Binding a Paramecium autophagy-related protein

A tyrosine on one of the target's helices is the landmark of this site, flanked by lysines and lying near a strand that offers backbone hydrogen bonds. The target is an autophagy-related protein from Paramecium, possibly a single domain of it, and the binder is an 89-residue helical miniprotein.

Target: MKFKYKIQNSYEQRTQQSFNLIEKHGQMIPVIIELVLKSRWLKEIFNKHKQFQKMIVRETISVQDLFNTLKYKYYPQMTPTFGIFIYVGGNKLLLHNSFPKSLKEFYEQNKDSDGWLYLALTFQECYG

Starting binder: MSEKEEKKVEKKLEKLYKKQEKILDKLEKALADEDGDEEFDKYSKELKEVMFEVEEAGPDYYTPDEREVALQKRFYLLNQAMDARKARR

Backbone model:
């Protein structure tokens, strides 16, 4: 998967932006959140939302806290039959065994070379 | 960019957070009302619009703070309760 932020911004722009955020906001993690909207219905639900969202988040929260923050933000936009799944770097499913890690530890293990942590949020029907 | 503009944004966000709290109170009342499904859906739509206004009013990047997350969590839990009620019917 190719993140829209990477398509729209050069490597140098992305690196400079993450560096500036880290310098300005010490002890914060720069994160790119992108909504993967495969169906026309999902695209209509989220049509007012940005193609991607820049976040800065305290490095001391847990990965579970980050997951819950994103869930609380996006889940009410959908019907109850959808689940939220997060892919790290767009290809590696975020598993529950990562949840106890601090965001700092998780970032160091999964950050892109441009200094951003990339998370793709996917929405899958979870009937039944 | 200036301190003056930042204070304007903070005042706007404060008003929007207070508006979210009021709508959440209405959602709670609608959930307590056995016949409140239509009112719940109405206020849910209104709250989503205010949440979008918060996203637009803030800086280019999202910095979740404790107040905003708590308001989003309240909304999430109310939706779960309403979903469970609708499933029983």
């Amino acid at each position: 998967m190719k993140f829209k932020y990477k398509i729209q911004n050069s490597y140098e722009q992305r690196t400079q932006q993450s560096f500036n955020l880290i310098e300005k906001h010490g002890q914060m993690i720069p994160v790119i959140i992108e909504l993967v909207l495969k169906s026309r219905w999902l695209k209509e639900i989220f049509n007012k939302h940005k193609q991607f969202q820049k976040m800065i988040v305290r490095e001391t929260i847990s990965v579970q806290d980050l997951f819950n923050t994103l869930k609380y933000k996006y889940y009410p936009q959908m019907t109850p039959t959808f689940g939220i799944f997060i892919y790290v770097g767009g290809n590696k499913l975020l598993l529950h065994n990562s949840f106890p890690k601090s965001l700092k530890e998780f970032y160091e293990q999964n950050k892109d070379s441009d200094g951003w942590l990339y998370l793709a949020l996917t929405f899958q029907e979870c009937y039944g | 960019m200036s301190e003056k503009e930042e204070k304007k944004v903070e005042k706007k966000l404060e008003k929007l957070y207070k508006k979210q709290e009021k709508i959440l109170d209405k959602l709670e009342k609608a959930l307590a009302d056995e016949d409140g499904d239509e009112e719940f859906d109405k206020y849910s739509k209104e709250l989503k619009e205010v949440m979008f206004e918060v996203e637009e009013a803030g800086p280019d990047y999202y910095t979740p703070d404790e107040r905003e997350v708590a308001l989003q969590k309240r909304f999430y839990l109310l939706n779960q309760a309403m979903d469970a009620r609708k499933a029983r019917r």

The structures and all effects on binding are a model's predictions, presumably reasonable but not measured. The landmark is target Y72, which meets the binder's third helix, while the loop between binder helices 2 and 3 follows the target strand around K54 and I56. Each mutant is made from, and compared with, the best design so far, called the working design.

What happens with E55Y in helix 2, D60E and Y61F in the loop, and K73Y in helix 3?

Result: The mutant scores far below the working design, with no reliable bound structure. Binder Y61 originally rests against target L21, H25, K54 and I56 and hydrogen-bonds to H25. Phenylalanine lacks the hydroxyl, a possible cost, but the edits cannot be separated.

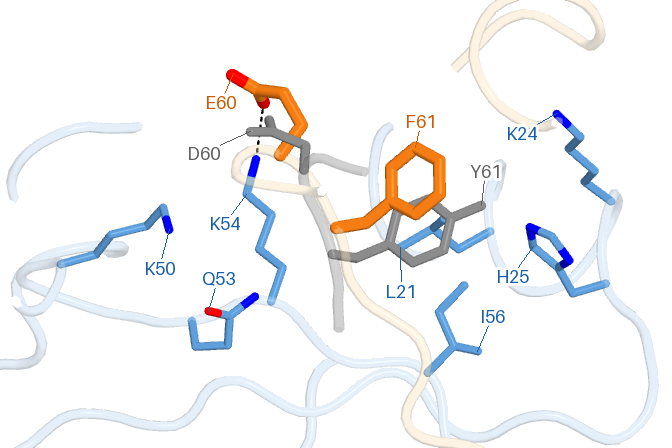
Y61F and D60E near target L21, H25, K54 and I56, with old side chains gray, new ones orange and target residues blue. Dashes in these pictures mark polar contacts in a single prediction; a bond that most other predictions lack is treated as absent in the text.

How does D83I, in helix 3, fare?

Result: It ranks about level. Isoleucine leans on target P80 as aspartate does, and binder Q80 gains a hydrogen bond to target Y75. The contact with proline apparently needs no charge.

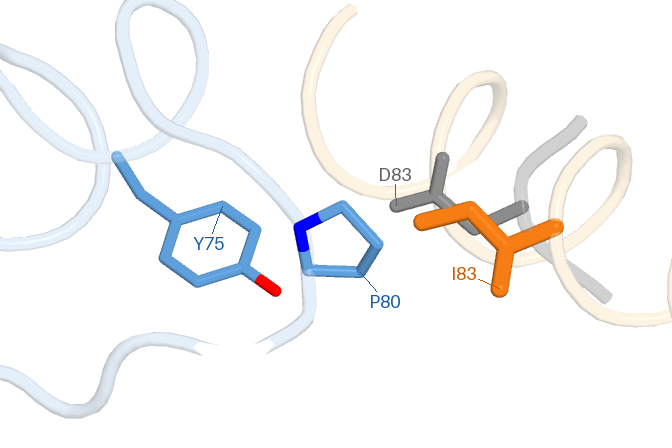
D83I beside target Y75 and P80.

What about D60Y and Y62S in the loop, with F75L and D83L in helix 3?

Result: The calculation strongly disfavors them and finds no dependable pose. The mutant gives up the ring of binder Y62, which lies against target Q53, M55 and K73, and that of F75, which covers target P76. Either loss could contribute.

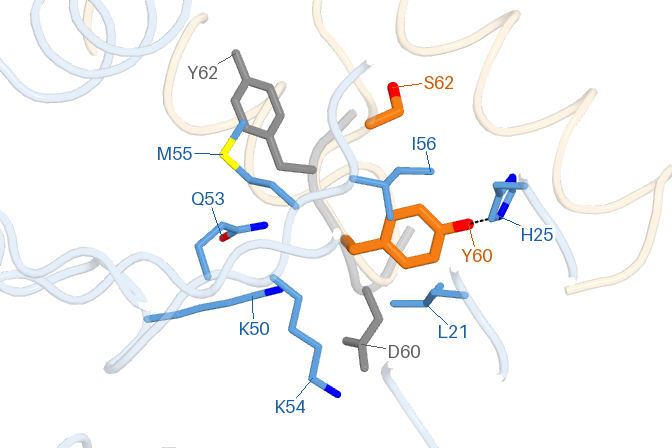
D60Y and Y62S near target Q53, K54, M55 and I56.

Does P59Y, in the loop, make a difference?

Result: It is predicted to be tolerated, without gain. The proline only grazes target K50, and tyrosine finds no lasting partner. Binder E55 gains a salt bridge to target K73, while binder P64 loses touch with target T69.

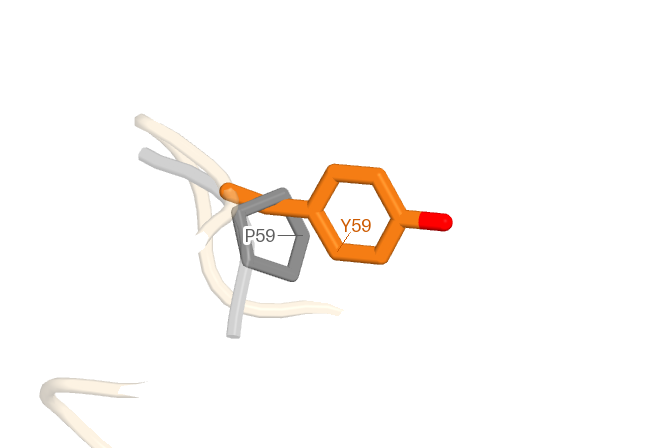
P59Y, with no target residue close enough to be drawn.

How do E55Y in helix 2, Y62S in the loop, and Y76I and N79L in helix 3 do together?

Result: They rank far worse, and the model cannot place the binder with confidence. Binder Y62 again loses its ring, as does Y76, which normally nestles among target K71, Y72 and Y75. No single edit can be blamed.

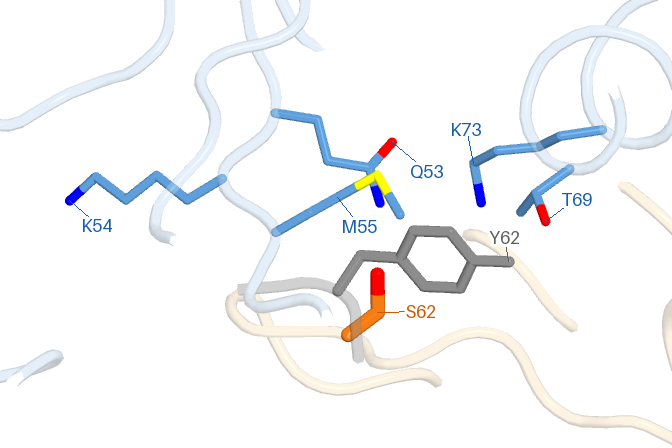
Y62S near target Q53, M55 and K73.

What does Y76V do in helix 3?

Result: It is predicted to be damaging. Valine still touches target Y72 and Y75 and picks up P76, but no longer reaches K71. A short, branched side chain probably fills this aromatic patch less well than a ring.

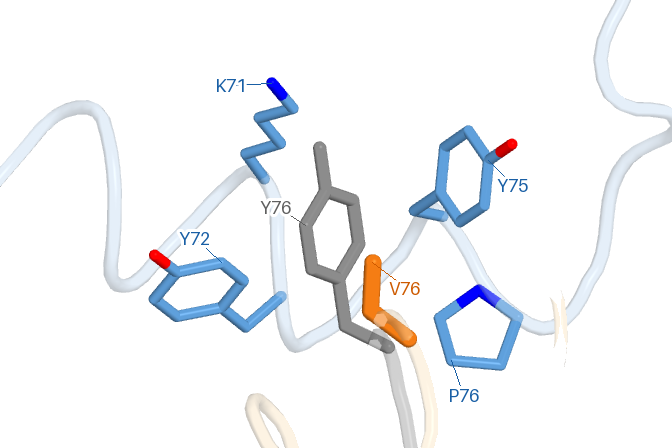
Y76V among target K71, Y72, Y75 and P76.

And E55D, in helix 2?

Result: This mutant scores above the working design and replaces it. Glutamate only brushes target H49, K50, Q53 and K73, whereas aspartate forms a salt bridge with K73. The shorter arm may hold the charge in a better position.

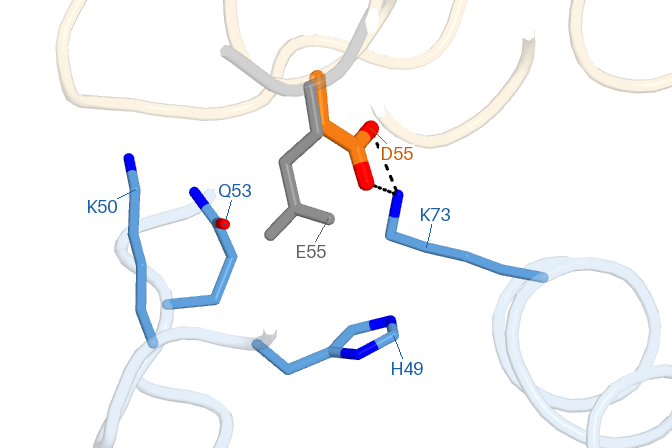
E55D near target H49, K50, Q53 and K73.

What comes of N79L alone, in helix 3?

Result: The ranking hardly moves. Asparagine skims target P76, and leucine settles against both Y75 and P76. Binder K48, however, loses contact with target Q77, which may offset the added nonpolar packing.

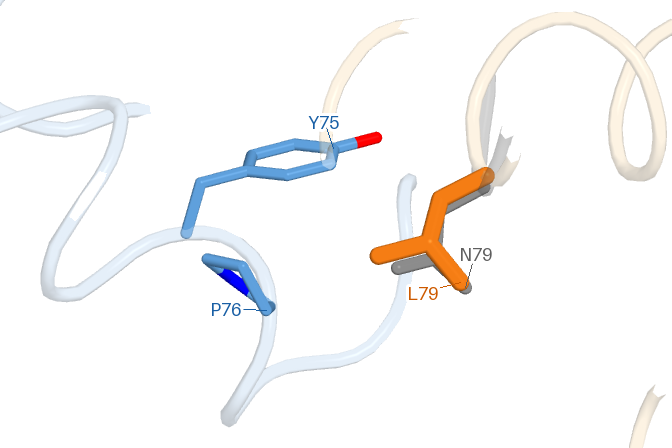
N79L beside target Y75 and P76.

How is Q72R, in helix 3, received?

Result: The calculation is indifferent. Arginine keeps glutamine's contacts with target Y72 and K73 but brings a positive charge close to that lysine. Binder K48 again slips from target Q77, with no evident net cost.

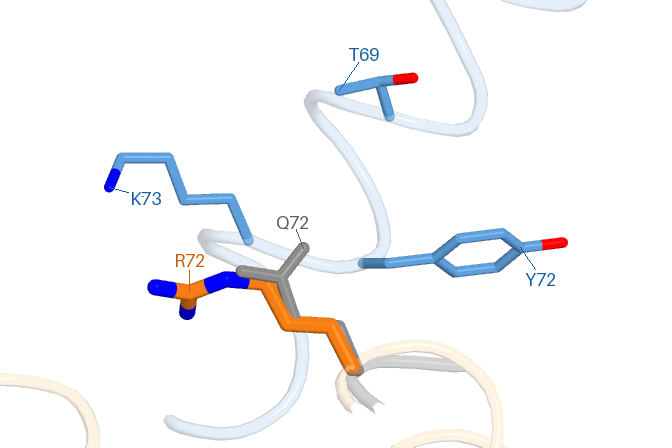
Q72R near target T69, Y72 and K73.

What follows from F52L in helix 2, T63N in the loop, and D83N and K86R in helix 3?

Result: The set is favored by the calculation, and the whole of it enters the working design. Binder L52 touches target H49 as well as K48, the partner of the old phenylalanine. Binder N63 stays on target I56, N83 stays on target P80, and position 86 still has no steady partner. Binder Y76 gains target P76, although the loop loses a backbone hydrogen bond to target Q53 and its contact with T69. Which edit helps is unresolved.

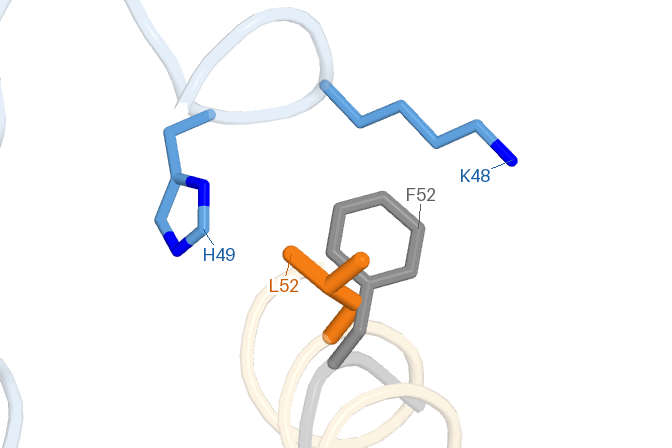
F52L beside target K48 and H49.

What about N63S in the loop, with K73L, F75Y and N83E in helix 3?

Result: This mutant ranks far worse. The new side chains keep the old partners, target I56, Y72, P76 and P80 respectively. Binder Y76 loses target P76 and binder P64 regains target T69, shifts too modest to explain the drop.

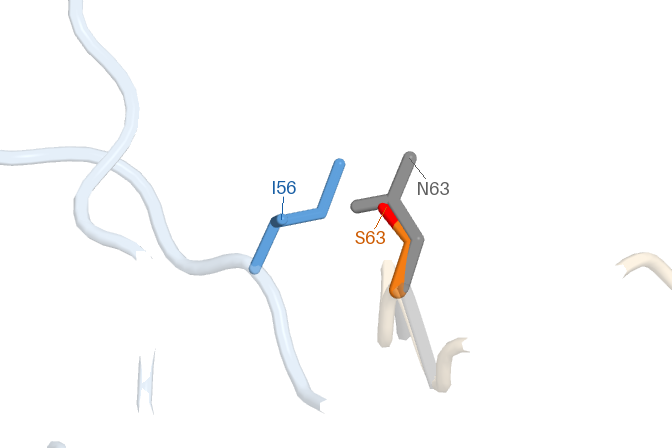
N63S beside target I56.

Does K73R, in helix 3, matter?

Result: It scores about the same. Arginine lies against target Y72 just as lysine does, so either long, positive side chain seems to suit the ring.

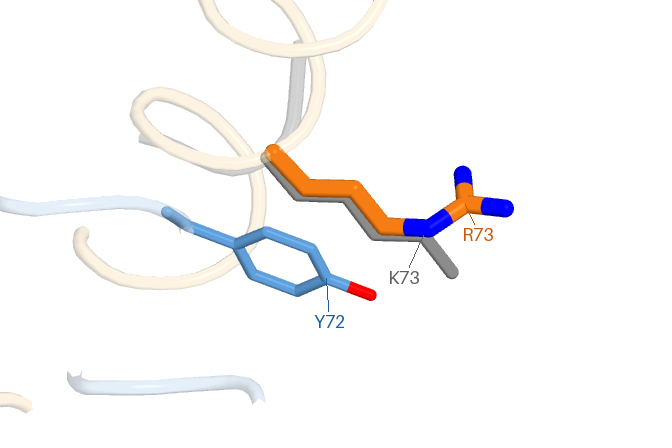
K73R beside target Y72.

How do L52V and E56Q in helix 2 fare with D60E and P64A in the loop?

Result: They are predicted to be very damaging. Binder V52 keeps target K48 but loses H49. Binder Q56 hydrogen-bonds to the backbone of target K48, E60 preserves the salt bridge that D60 now makes with target K54, and A64, like proline, makes only glancing contact. Losing an acid near target lysines and a proline's stiffness might hurt, but the contacts leave the cause unclear.

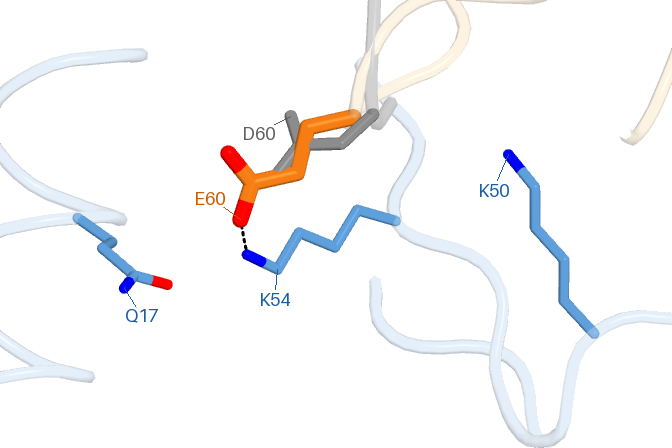
D60E near target Q17, K50 and K54.

What does Y62H do in the loop?

Result: It is predicted to be advantageous and is carried forward. Histidine keeps the contact with target Q53 and the backbone hydrogen bonds to K54 and I56, but lets go of M55 and K73. Binder M51 now meets target K73, and binder N79 meets target P76. The smaller ring may let the neighboring helices settle closer.

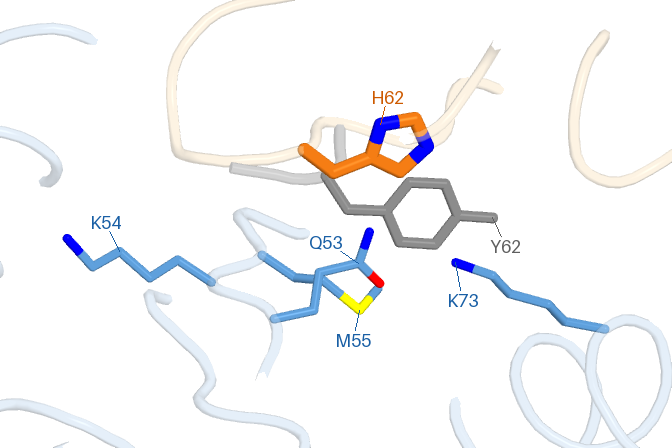
Y62H near target Q53, K54, M55 and K73.

What happens with D55T in helix 2, Y61W in the loop, and E66Y and N79M in helix 3?

Result: The mutant scores below the working design. Binder T55 loses aspartate's salt bridge to target K73 and hydrogen bond to Q53, and Y66 loses glutamate's salt bridge to target R58. Binder W61 keeps tyrosine's packing but not its hydrogen bond to target H25, while M79 stays on target P76. The lost polar pairings plausibly add up.

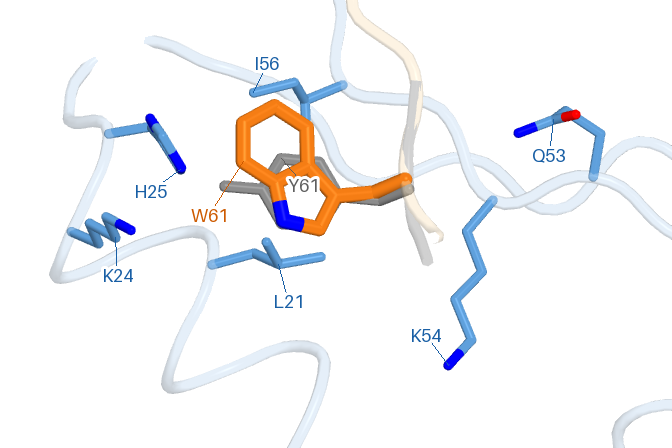
Y61W among target L21, H25, K54 and I56.

And F75A, in helix 3?

Result: The calculation disfavors it. Phenylalanine covers target P76, which alanine cannot reach. Binder Y76 also loses that proline, binder K48 loses its hydrogen bond to the proline's backbone, and binder E6 parts from target K24. The ring probably steadies the contacts around it.

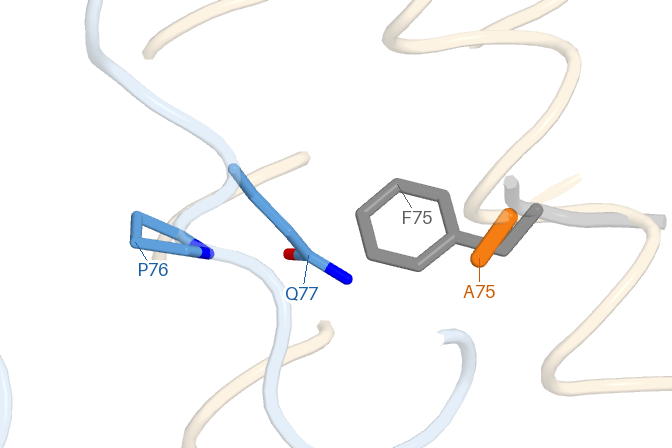
F75A near target P76 and Q77.

What comes of E56Y in helix 2, with Y61D, H62M and P64F in the loop?

Result: The mutant ranks far worse. Binder D61 retains only target L21 from tyrosine's pocket, and Y56 trades a salt bridge with target K50 for packing and hydrogen bonds to the target backbone. Binder M62 keeps histidine's contacts, while F64 spreads from target M55 onto V57, L66 and T69 and adds backbone pairing. Those gains may not repay the emptied pocket and the contacts helix 3 loses with target K71, Y72 and P76.

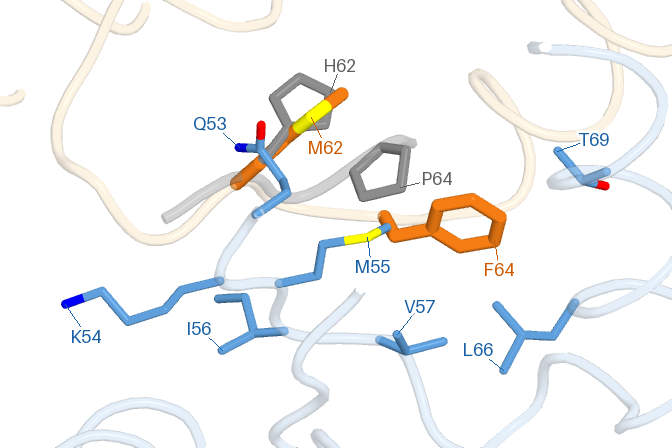
P64F and H62M near target M55, V57, L66 and T69.

The best design overall carries F52L, E55D, Y62H, T63N, D83N and K86R. It ranks far better than the start, with a confidently modelled interface.

Final binder: MSEKEEKKVEKKLEKLYKKQEKILDKLEKALADEDGDEEFDKYSKELKEVMLEVDEAGPDYHNPDEREVALQKRFYLLNQAMNARRARR

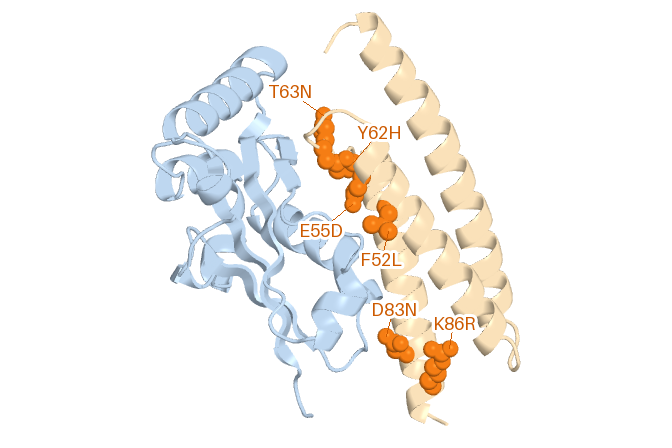
The final complex, with the target pale blue, the binder pale orange and side chains that differ from the start as orange spheres.

The predictions favor a binder loop that pairs its backbone with target K54 and I56, with histidine preferred to tyrosine at binder position 62. Binder Y61 fills the pocket by target L21 and H25, though it is only ever replaced alongside other edits. Helix 3 does best with rings at 75 and 76, against target P76 and the K71, Y72 and Y75 patch.

Acids suit the target's positive charges: above all binder D55 facing target K73, and, on weaker evidence, binder E56, D60 and E66 facing target K50, K54 and R58. Binder positions 59, 72, 73, 79 and 83 each accept the single substitution tried. The calculations argue against shrinking the rings at 75 and 76 and, less conclusively, against removing those acids or putting serine at 62.